Antibody variants against RNA polymerase subunit omega

The target was DNA-directed RNA polymerase subunit omega from Nitrospinota.

Target sequence: MDEILVLEKKALDVVKSRYLLCILVAQRIHQLEKGAQPTIEVKEAEYDSPKSFYELSLREIIEGNMDLEQISA

Starting antibody Fv, with heavy (H:) and light (L:) chains each numbered sequentially: VH: EVQLVQSGAEVKKPGASVKVSCKASGYIFIINQIHWVRQAPGQGLEWIGGIAPATGRTFYRRKFQGRVTMTADTSTSTVYMELSSLRSEDTAVYYCARLGGNGTVLGYWGQGTLVTVSS VL: DVQVTQSPSSLSASVGDRVTITCRSSESITSSNGGNFLSWYLHKPGKAPQLLIYEISNRASGVPDRFSGSGSGTDFTLTISSLQPEDFATYYCQQREGNRFTFGQGTKVEIK

Co-folded model of the target and the binder:
Amino acid sequence: MDEILVLEKKALDVVKSRYLLCILVAQRIHQLEKGAQPTIEVKEAEYDSPKSFYELSLREIIEGNMDLEQISA
Amino acid sequence: EVQLVQSGAEVKKPGASVKVSCKASGYIFIINQIHWVRQAPGQGLEWIGGIAPATGRTFYRRKFQGRVTMTADTSTSTVYMELSSLRSEDTAVYYCARLGGNGTVLGYWGQGTLVTVSS
Amino acid sequence: DVQVTQSPSSLSASVGDRVTITCRSSESITSSNGGNFLSWYLHKPGKAPQLLIYEISNRASGVPDRFSGSGSGTDFTLTISSLQPEDFATYYCQQREGNRFTFGQGTKVEIK
């Protein structure tokens, strides 16, 4: 089963906009790459690459842990 | 701007229930958790629980498990907290709060709702 | 559940004083695999709490430079470098663990 596709669908259902979802994910991946700590508990091996940050960002969005004011160009 | 506007003060008798509303505006309602915090007279801040509006998933402090119910109405951008079997020690100001600070902490707060439980 | 203890419970100070408030957590934050954060709030009677510091040391929007946070592990500090008249309030540290929050008992800062 492709778990990432299920997460993408769930995150899209939360945000209701593919455009907004793309912005949120891009901003959050950037923050995580700069050393921001995940808002949910994860094992370190789970977020050691861009793909794993993508998955983590989707999980954070599903949990409602995004702050729109922190999302800027 | 983010705003959280709560319903008005309530006076209740022991054993009753109270339902406090928190109407959100100025952001996309469903993407942030909303949490409830109270302060009883002479006491500090106490976290009660929270809700993720998009999924309806709730998180309750163990002390309140079984007495508290949190719900969200996405059509009105409103969260509700219902506390049942009220006791005099439930007299407090109840605040709703939305995540802020990169989604890690309680950054935006409602004005508070005084709930008084008296015989 | 995480327990959070503040010190002191209250203090008296004058305008211009340097004020230090400490917070100790029962669970180390720096050993967390995410979802565990330490923050500071200001609370005045009749007003909603106000976020001052998030993720140990980051000032929230609009918070003056005189407020700073520091610490690691289980020990954390809020410092007000030069106390102003509007700073007389009760201060709370708060730890988040997962989706759960725990407040310290508060530190009341009073005019001397």

All structures and binding outcomes here were predicted by computation, and none was measured.

Round 1 made the mutations H:p.Tyr108Arg and L:p.Asn99His. H:Tyr108 had rested against target Glu69 and hydrogen-bonded to it, while L:Asn99 had grazed target Glu63 and Asn65. Predicted binding was weaker than for the starting design. The variant could not be placed reliably, so the cause remained unclear.

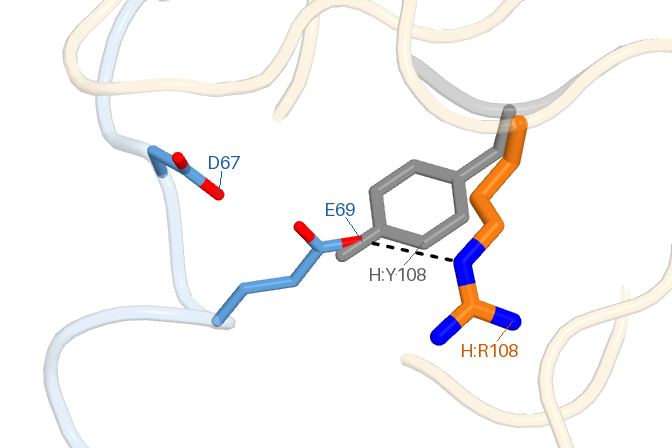
H:p.Tyr108Arg, with the old side chain gray, the new one orange, and target Asp67 and Glu69 blue. In every panel, a dashed line is a polar contact in that particular model; the text goes by what most predictions agree on, which may be fewer bonds.

Round 2 paired H:p.Asn32Arg with H:p.Arg98Asn. H:Asn32 had hydrogen-bonded to the backbone of target Met66, and H:Arg98 had formed a salt bridge with target Asp67. Predicted binding was essentially unchanged, and the starting design stayed. H:Asn98 made no steady contact, but H:Arg32 now bridged to Asp67, so one arginine may have stood in for the other.

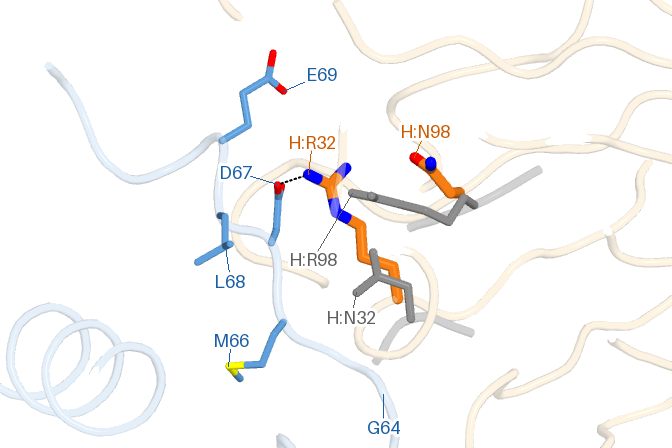
H:p.Asn32Arg and H:p.Arg98Asn with target Met66, Asp67 and Glu69.

Round 3 tried H:p.Leu99Ala and L:p.Phe37Pro. The leucine had lain against target Asn65, the phenylalanine against target Gln37 and Thr39. The result was a predicted loss. No dependable complex emerged, though both replacements offered less packing surface and proline may have strained the loop.

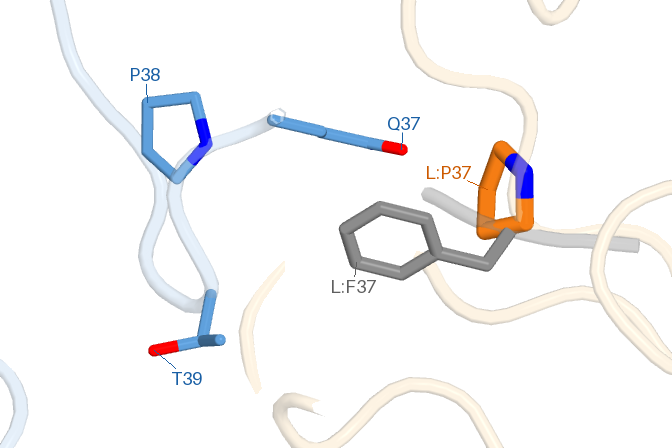
L:p.Phe37Pro with target Gln37, Pro38 and Thr39.

Round 4 introduced H:p.Ala54Asp and L:p.Gly35Leu. H:Ala54 had touched target Val14, and L:Gly35 had shared a backbone hydrogen bond with target Pro38. By the model, this variant was less likely to bind. Its placement was uncertain, but a charge beside valine or bulk at a close backbone contact could have been responsible.

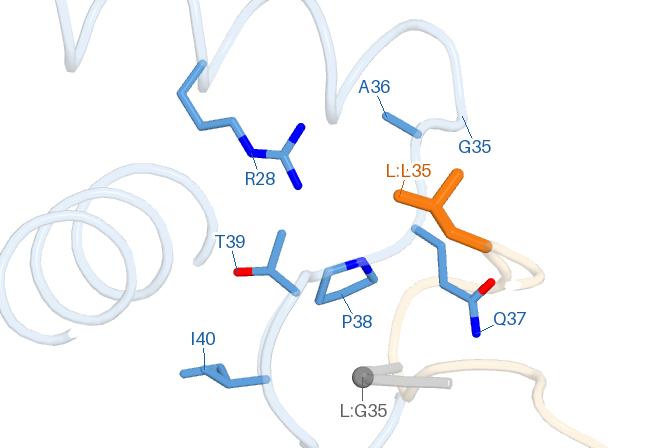
L:p.Gly35Leu, overlaid on the earlier design's pose, with target Gln37, Pro38 and Thr39.

Round 5 combined H:p.Gln33Asn and L:p.Arg96Tyr. H:Gln33 had hydrogen-bonded to the backbone of target Glu63 and Gly64, and L:Arg96 to target Asn65. Predicted binding weakened. The model settled on no clear arrangement; possibly the shorter amide fell out of reach, or tyrosine could not reproduce arginine's bond.

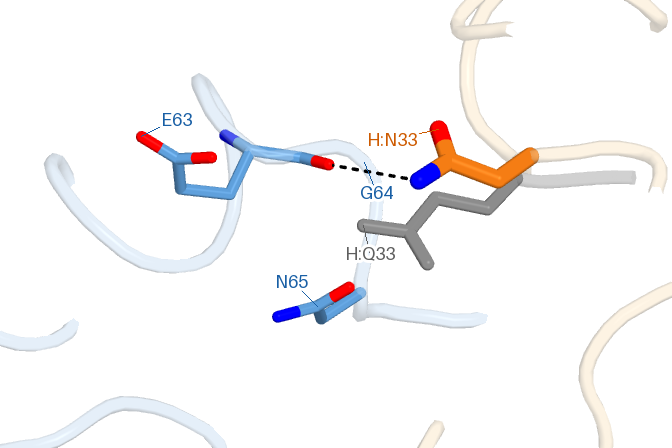
H:p.Gln33Asn with target Glu63, Gly64 and Asn65.

Round 6 made H:p.Ala52Gly, H:p.Gly103Asn and L:p.Arg96Met. H:Ala52 had brushed target Glu63, H:Gly103 had skimmed target Thr39 and Asn65 through Asp67, and L:Arg96 had bonded to Asn65. A predicted loss followed, without a trustworthy structure. Methionine's inability to donate arginine's hydrogen bond was one possible cause.

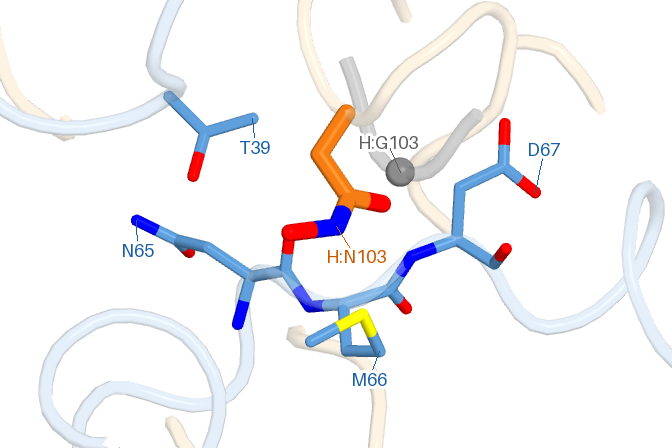
H:p.Gly103Asn with target Thr39, Asn65, Met66 and Asp67.

Round 7 tried H:p.Gly103Asp and L:p.Ser32Arg. The glycine had lightly touched that same patch, and the serine target Gln37. Predicted binding was weaker, leaving the start as the best design so far. The new contacts were unresolved, although an aspartate near target Asp67 might have been repelled.

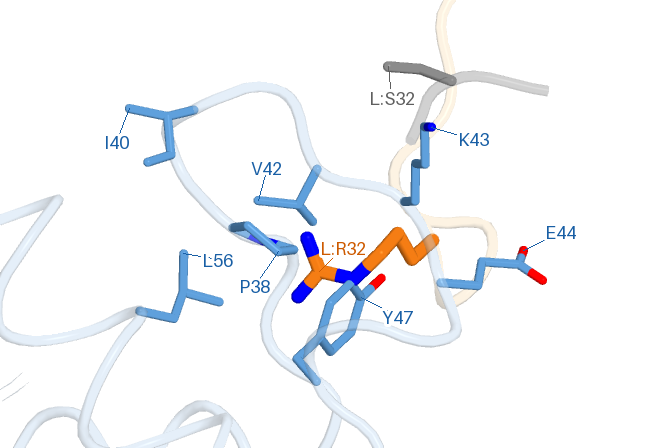
L:p.Ser32Arg, overlaid on the earlier design's pose, with target Pro38, Val42 and Glu44.

Round 8 introduced H:p.Ile31Leu and L:p.Glu97Arg. H:Ile31 had nestled against target Val15 and Leu68, while L:Glu97 had lacked a steady partner. The pair brought a predicted gain and was carried forward. H:Leu31 met target Leu24 and Leu68, and L:Arg97 formed a salt bridge with target Glu41, although H:Tyr108 stopped packing against target Glu69. Reversing the charge near an acidic residue plausibly helped, but the reshaped hydrophobic contact may have too.

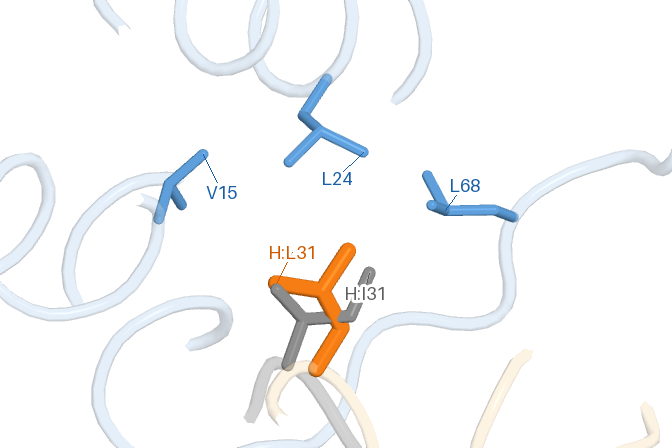
H:p.Ile31Leu with target Val15, Leu24 and Leu68.

Round 9 applied H:p.Arg98Thr and H:p.Tyr108Phe. The arginine had bridged to target Asp67, which the tyrosine by now only grazed. Predicted binding was stronger, and this became the best design so far. H:Phe108, H:Val2 and H:Tyr27 gathered around target Leu68, with H:Thr98 just touching it. H:Leu31 left Leu68 and gained a backbone hydrogen bond with target Met66, while H:Gly101 lost its bond to Asp67. The hydrophobic cluster may have outweighed the lost polar contacts.

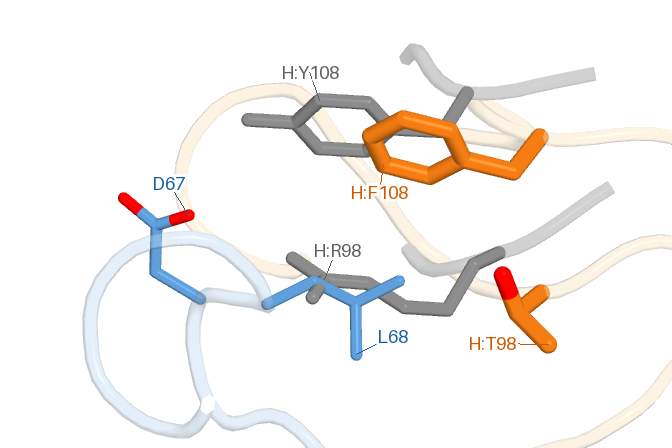
H:p.Arg98Thr and H:p.Tyr108Phe with target Asp67 and Leu68.

Round 10 paired H:p.Ile30Leu with H:p.Phe108Tyr. The old residues had leaned on target Val14 and Leu68, respectively. Predicted binding held about level, and neither mutation was kept. The replacements touched the same partners, suggesting that both sites tolerated close relatives, although the backbone bond from H:Leu31 to target Met66 disappeared.

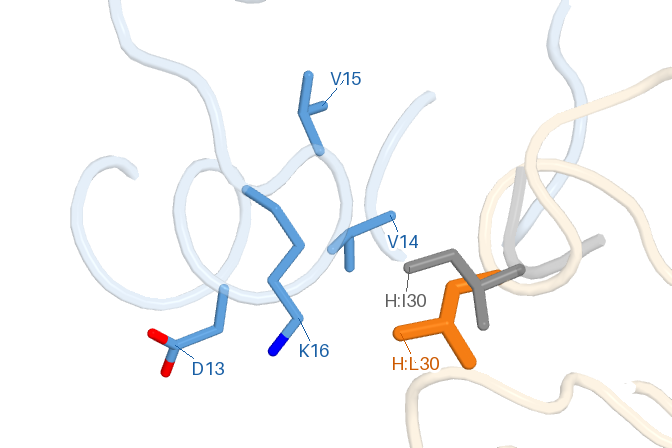
H:p.Ile30Leu with target Asp13, Val14, Val15 and Lys16.

Round 11 combined H:p.Ile30Phe, H:p.Arg57Phe and H:p.Gly103Asn. H:Ile30 had contacted target Val14, H:Arg57 had formed a salt bridge with target Glu63, and H:Gly103 had skimmed the patch around target Asn65. The model rated the variant less likely to bind. H:Phe30 covered target Val14 and Val15, and H:Asn103 pressed against target Asn65 and Met66, but H:Phe57 found no lasting partner and H:Gln33 lost a hydrogen bond to Asn65. Added packing apparently did not repay the lost polar contacts.

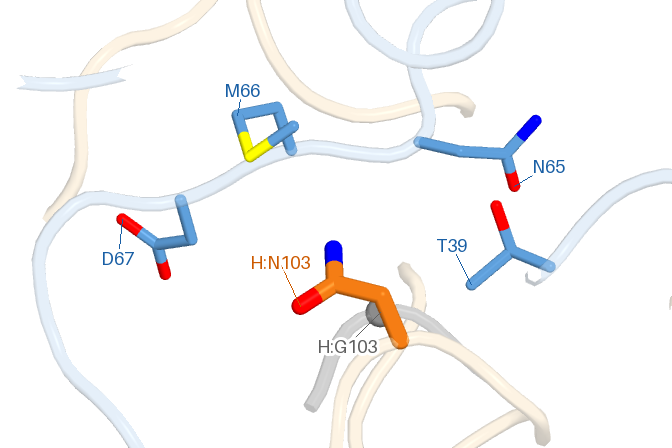
H:p.Gly103Asn beside target Thr39 and Asn65 through Asp67.

Round 12 made H:p.Arg57Thr and H:p.Leu99Met. The arginine had paired with target Glu63, and the leucine had lain against target Asn65. The predicted loss was large. H:Thr57 had no steady contact, H:Met99 only brushed target Gly64, Met66 and Leu68, and H:Leu31 lost its hold on Met66. The missing salt bridge was again a suspect, perhaps compounded by looser packing.

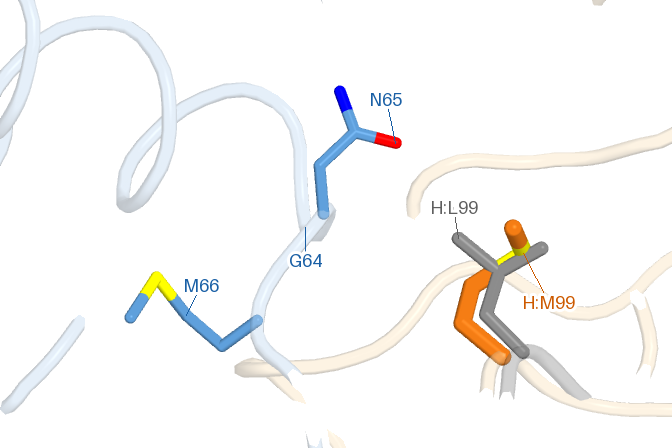
H:p.Leu99Met with target Gly64, Asn65 and Met66.

Round 13 tried L:p.Ser31Ile and L:p.Gly34Ile. The serine had hydrogen-bonded to target Gln37, and the glycine had lightly touched target Gln37, Pro38, Ile40 and Glu41. Predicted binding was far weaker. L:Ile31 merely grazed target Glu44. L:Ile34 packed against target Pro38 and Val42, but their backbone bonds with L:Gly35 and L:Asn33 vanished. Branched side chains probably disturbed the close fit between the loops.

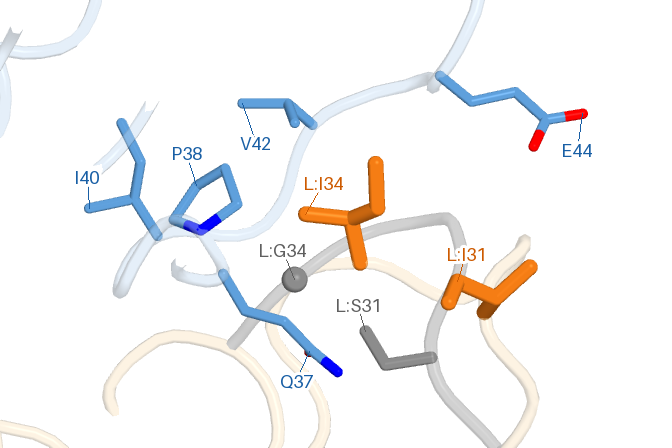
L:p.Gly34Ile and L:p.Ser31Ile with target Gln37, Pro38, Val42 and Glu44.

Round 14 introduced H:p.Ile30Leu, H:p.Thr98Arg and H:p.Gly100Ala. H:Ile30 had rested on target Val14, H:Thr98 had just reached target Leu68, and H:Gly100 had made no steady contact. A large predicted gain made this the best design so far. The antibody shifted: H:Arg98 bridged to target Asp67 and Glu69, H:Ala100 brushed Asp67, and H:Leu30 stayed on Val14. H:Gly101 regained its bond to Asp67 and H:Ile28 met target Val15, while H:Val2 and H:Tyr27 left Leu68. The salt bridges likely contributed, but removing this arginine had accompanied a predicted gain in round 9, so its value seemed to depend on its surroundings.

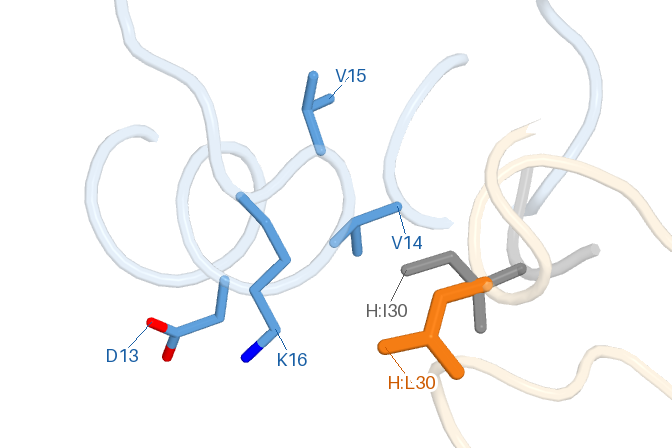
H:p.Ile30Leu beside target Asp13 through Lys16.

Round 15 paired H:p.Gly101Ser with L:p.Asn99Tyr. The glycine's backbone had bonded to target Asp67, and the asparagine had grazed target Glu63. By the model, the variant was far less likely to bind. H:Ser101 hydrogen-bonded to Asp67, and L:Tyr99 bonded to Glu63 and touched target Ile40. However, H:Asn102 lost its bond to the Asp67 backbone, L:Gly35 its bond to target Gln37, and H:Leu31 its contact with target Leu24. The new contacts may have displaced more useful ones.

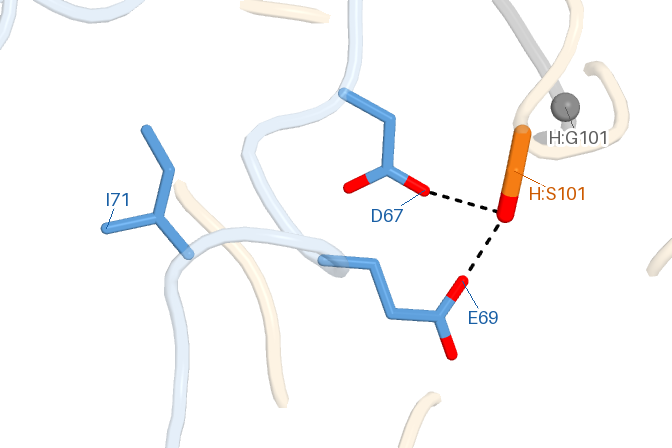
H:p.Gly101Ser with target Asp67, Glu69 and Ile71.

Round 16 made H:p.Asn32Gln and H:p.Gln33His. The asparagine had hydrogen-bonded to the target backbone at Met66, the glutamine at Glu63 and Gly64. Predicted binding weakened sharply. No reliable complex was obtained, but such bonds plausibly required side chains of a particular length and shape.

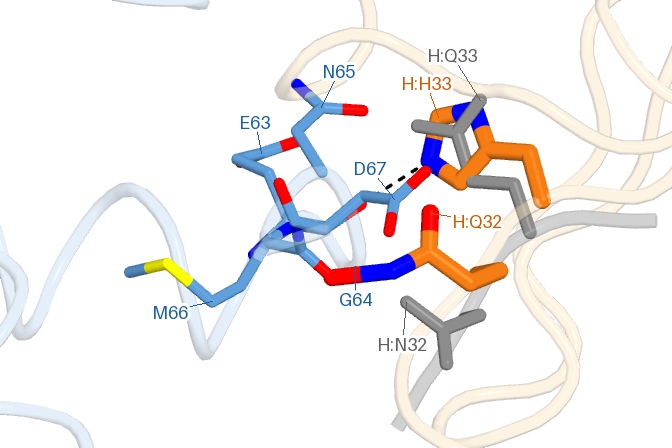
H:p.Gln33His and H:p.Asn32Gln with target Glu63, Gly64 and Met66.

Round 17 combined H:p.Gly101Tyr and H:p.Gly103Lys. Through their backbones, these glycines had bonded to target Asp67 and Asn65, respectively. The outcome was a large predicted loss. H:Lys103 lay along target Asn65 and Met66 and bridged to Asp67, but H:Tyr101 had no steady partner, and H:Val2, H:Ile28 and H:Asn32 lost contacts. The loop probably lacked room for so much bulk.

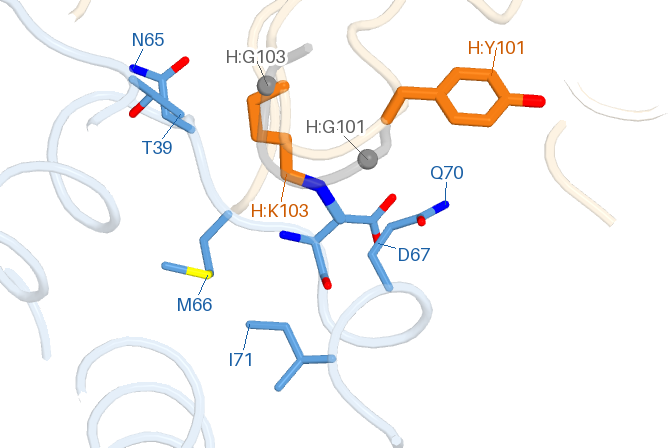
H:p.Gly103Lys and H:p.Gly101Tyr with target Asn65, Met66 and Asp67.

The best design overall came from round 14, with far stronger predicted binding than the start. It carried H:p.Ile30Leu, H:p.Ile31Leu, H:p.Gly100Ala, H:p.Tyr108Phe and L:p.Glu97Arg, with H:Arg98 restored, and its interface was modeled with confidence.

Final sequence: VH: EVQLVQSGAEVKKPGASVKVSCKASGYIFLLNQIHWVRQAPGQGLEWIGGIAPATGRTFYRRKFQGRVTMTADTSTSTVYMELSSLRSEDTAVYYCARLAGNGTVLGFWGQGTLVTVSS VL: DVQVTQSPSSLSASVGDRVTITCRSSESITSSNGGNFLSWYLHKPGKAPQLLIYEISNRASGVPDRFSGSGSGTDFTLTISSLQPEDFATYYCQQRRGNRFTFGQGTKVEIK

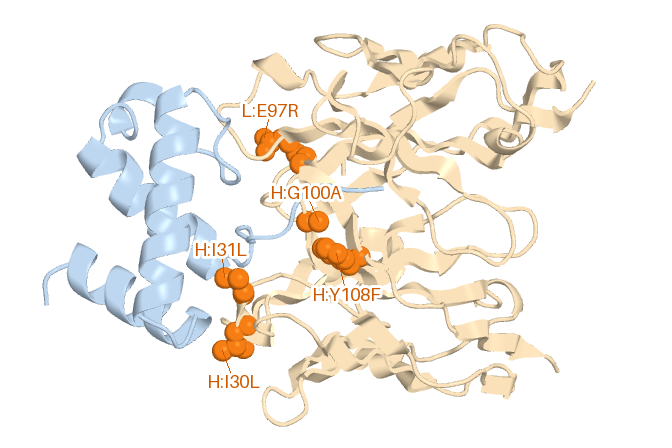
The whole final complex, with the target pale blue, the antibody pale orange and side chains that differ from the start as orange spheres.

The predictions favored a binder that closely followed target Glu63 through Glu69. That meant arginine at H:57 for Glu63 and, in the final arrangement, at H:98 for Asp67 and Glu69. It also meant the amides of H:Asn32 and H:Gln33 along the target backbone, H:Leu99 and L:Arg96 at target Asn65, and H:Gly101 and H:Gly103 flanking the hydrogen-bonding H:Asn102.

Around this core, the model favored aliphatic side chains at H:28, H:30, H:31 and H:54 for target Val14, Val15 and Leu24, and an aromatic ring at H:108. The target loop from Gln37 to Val42 was met by backbone bonds from L:Asn33 and L:Gly35, the ring of L:Phe37 and the positive charge of L:Arg97. L:Gln50, L:Tyr54, L:Ala60 and L:Ser61 contacted the target's tail but were never varied.

The predictions argued against enlarging the glycines at H:101, H:103, L:34 and L:35, replacing H:Gln33, H:Leu99 or L:Phe37, and removing H:Arg57 or L:Arg96. Because mutations always came in groups, each preference remained an inference.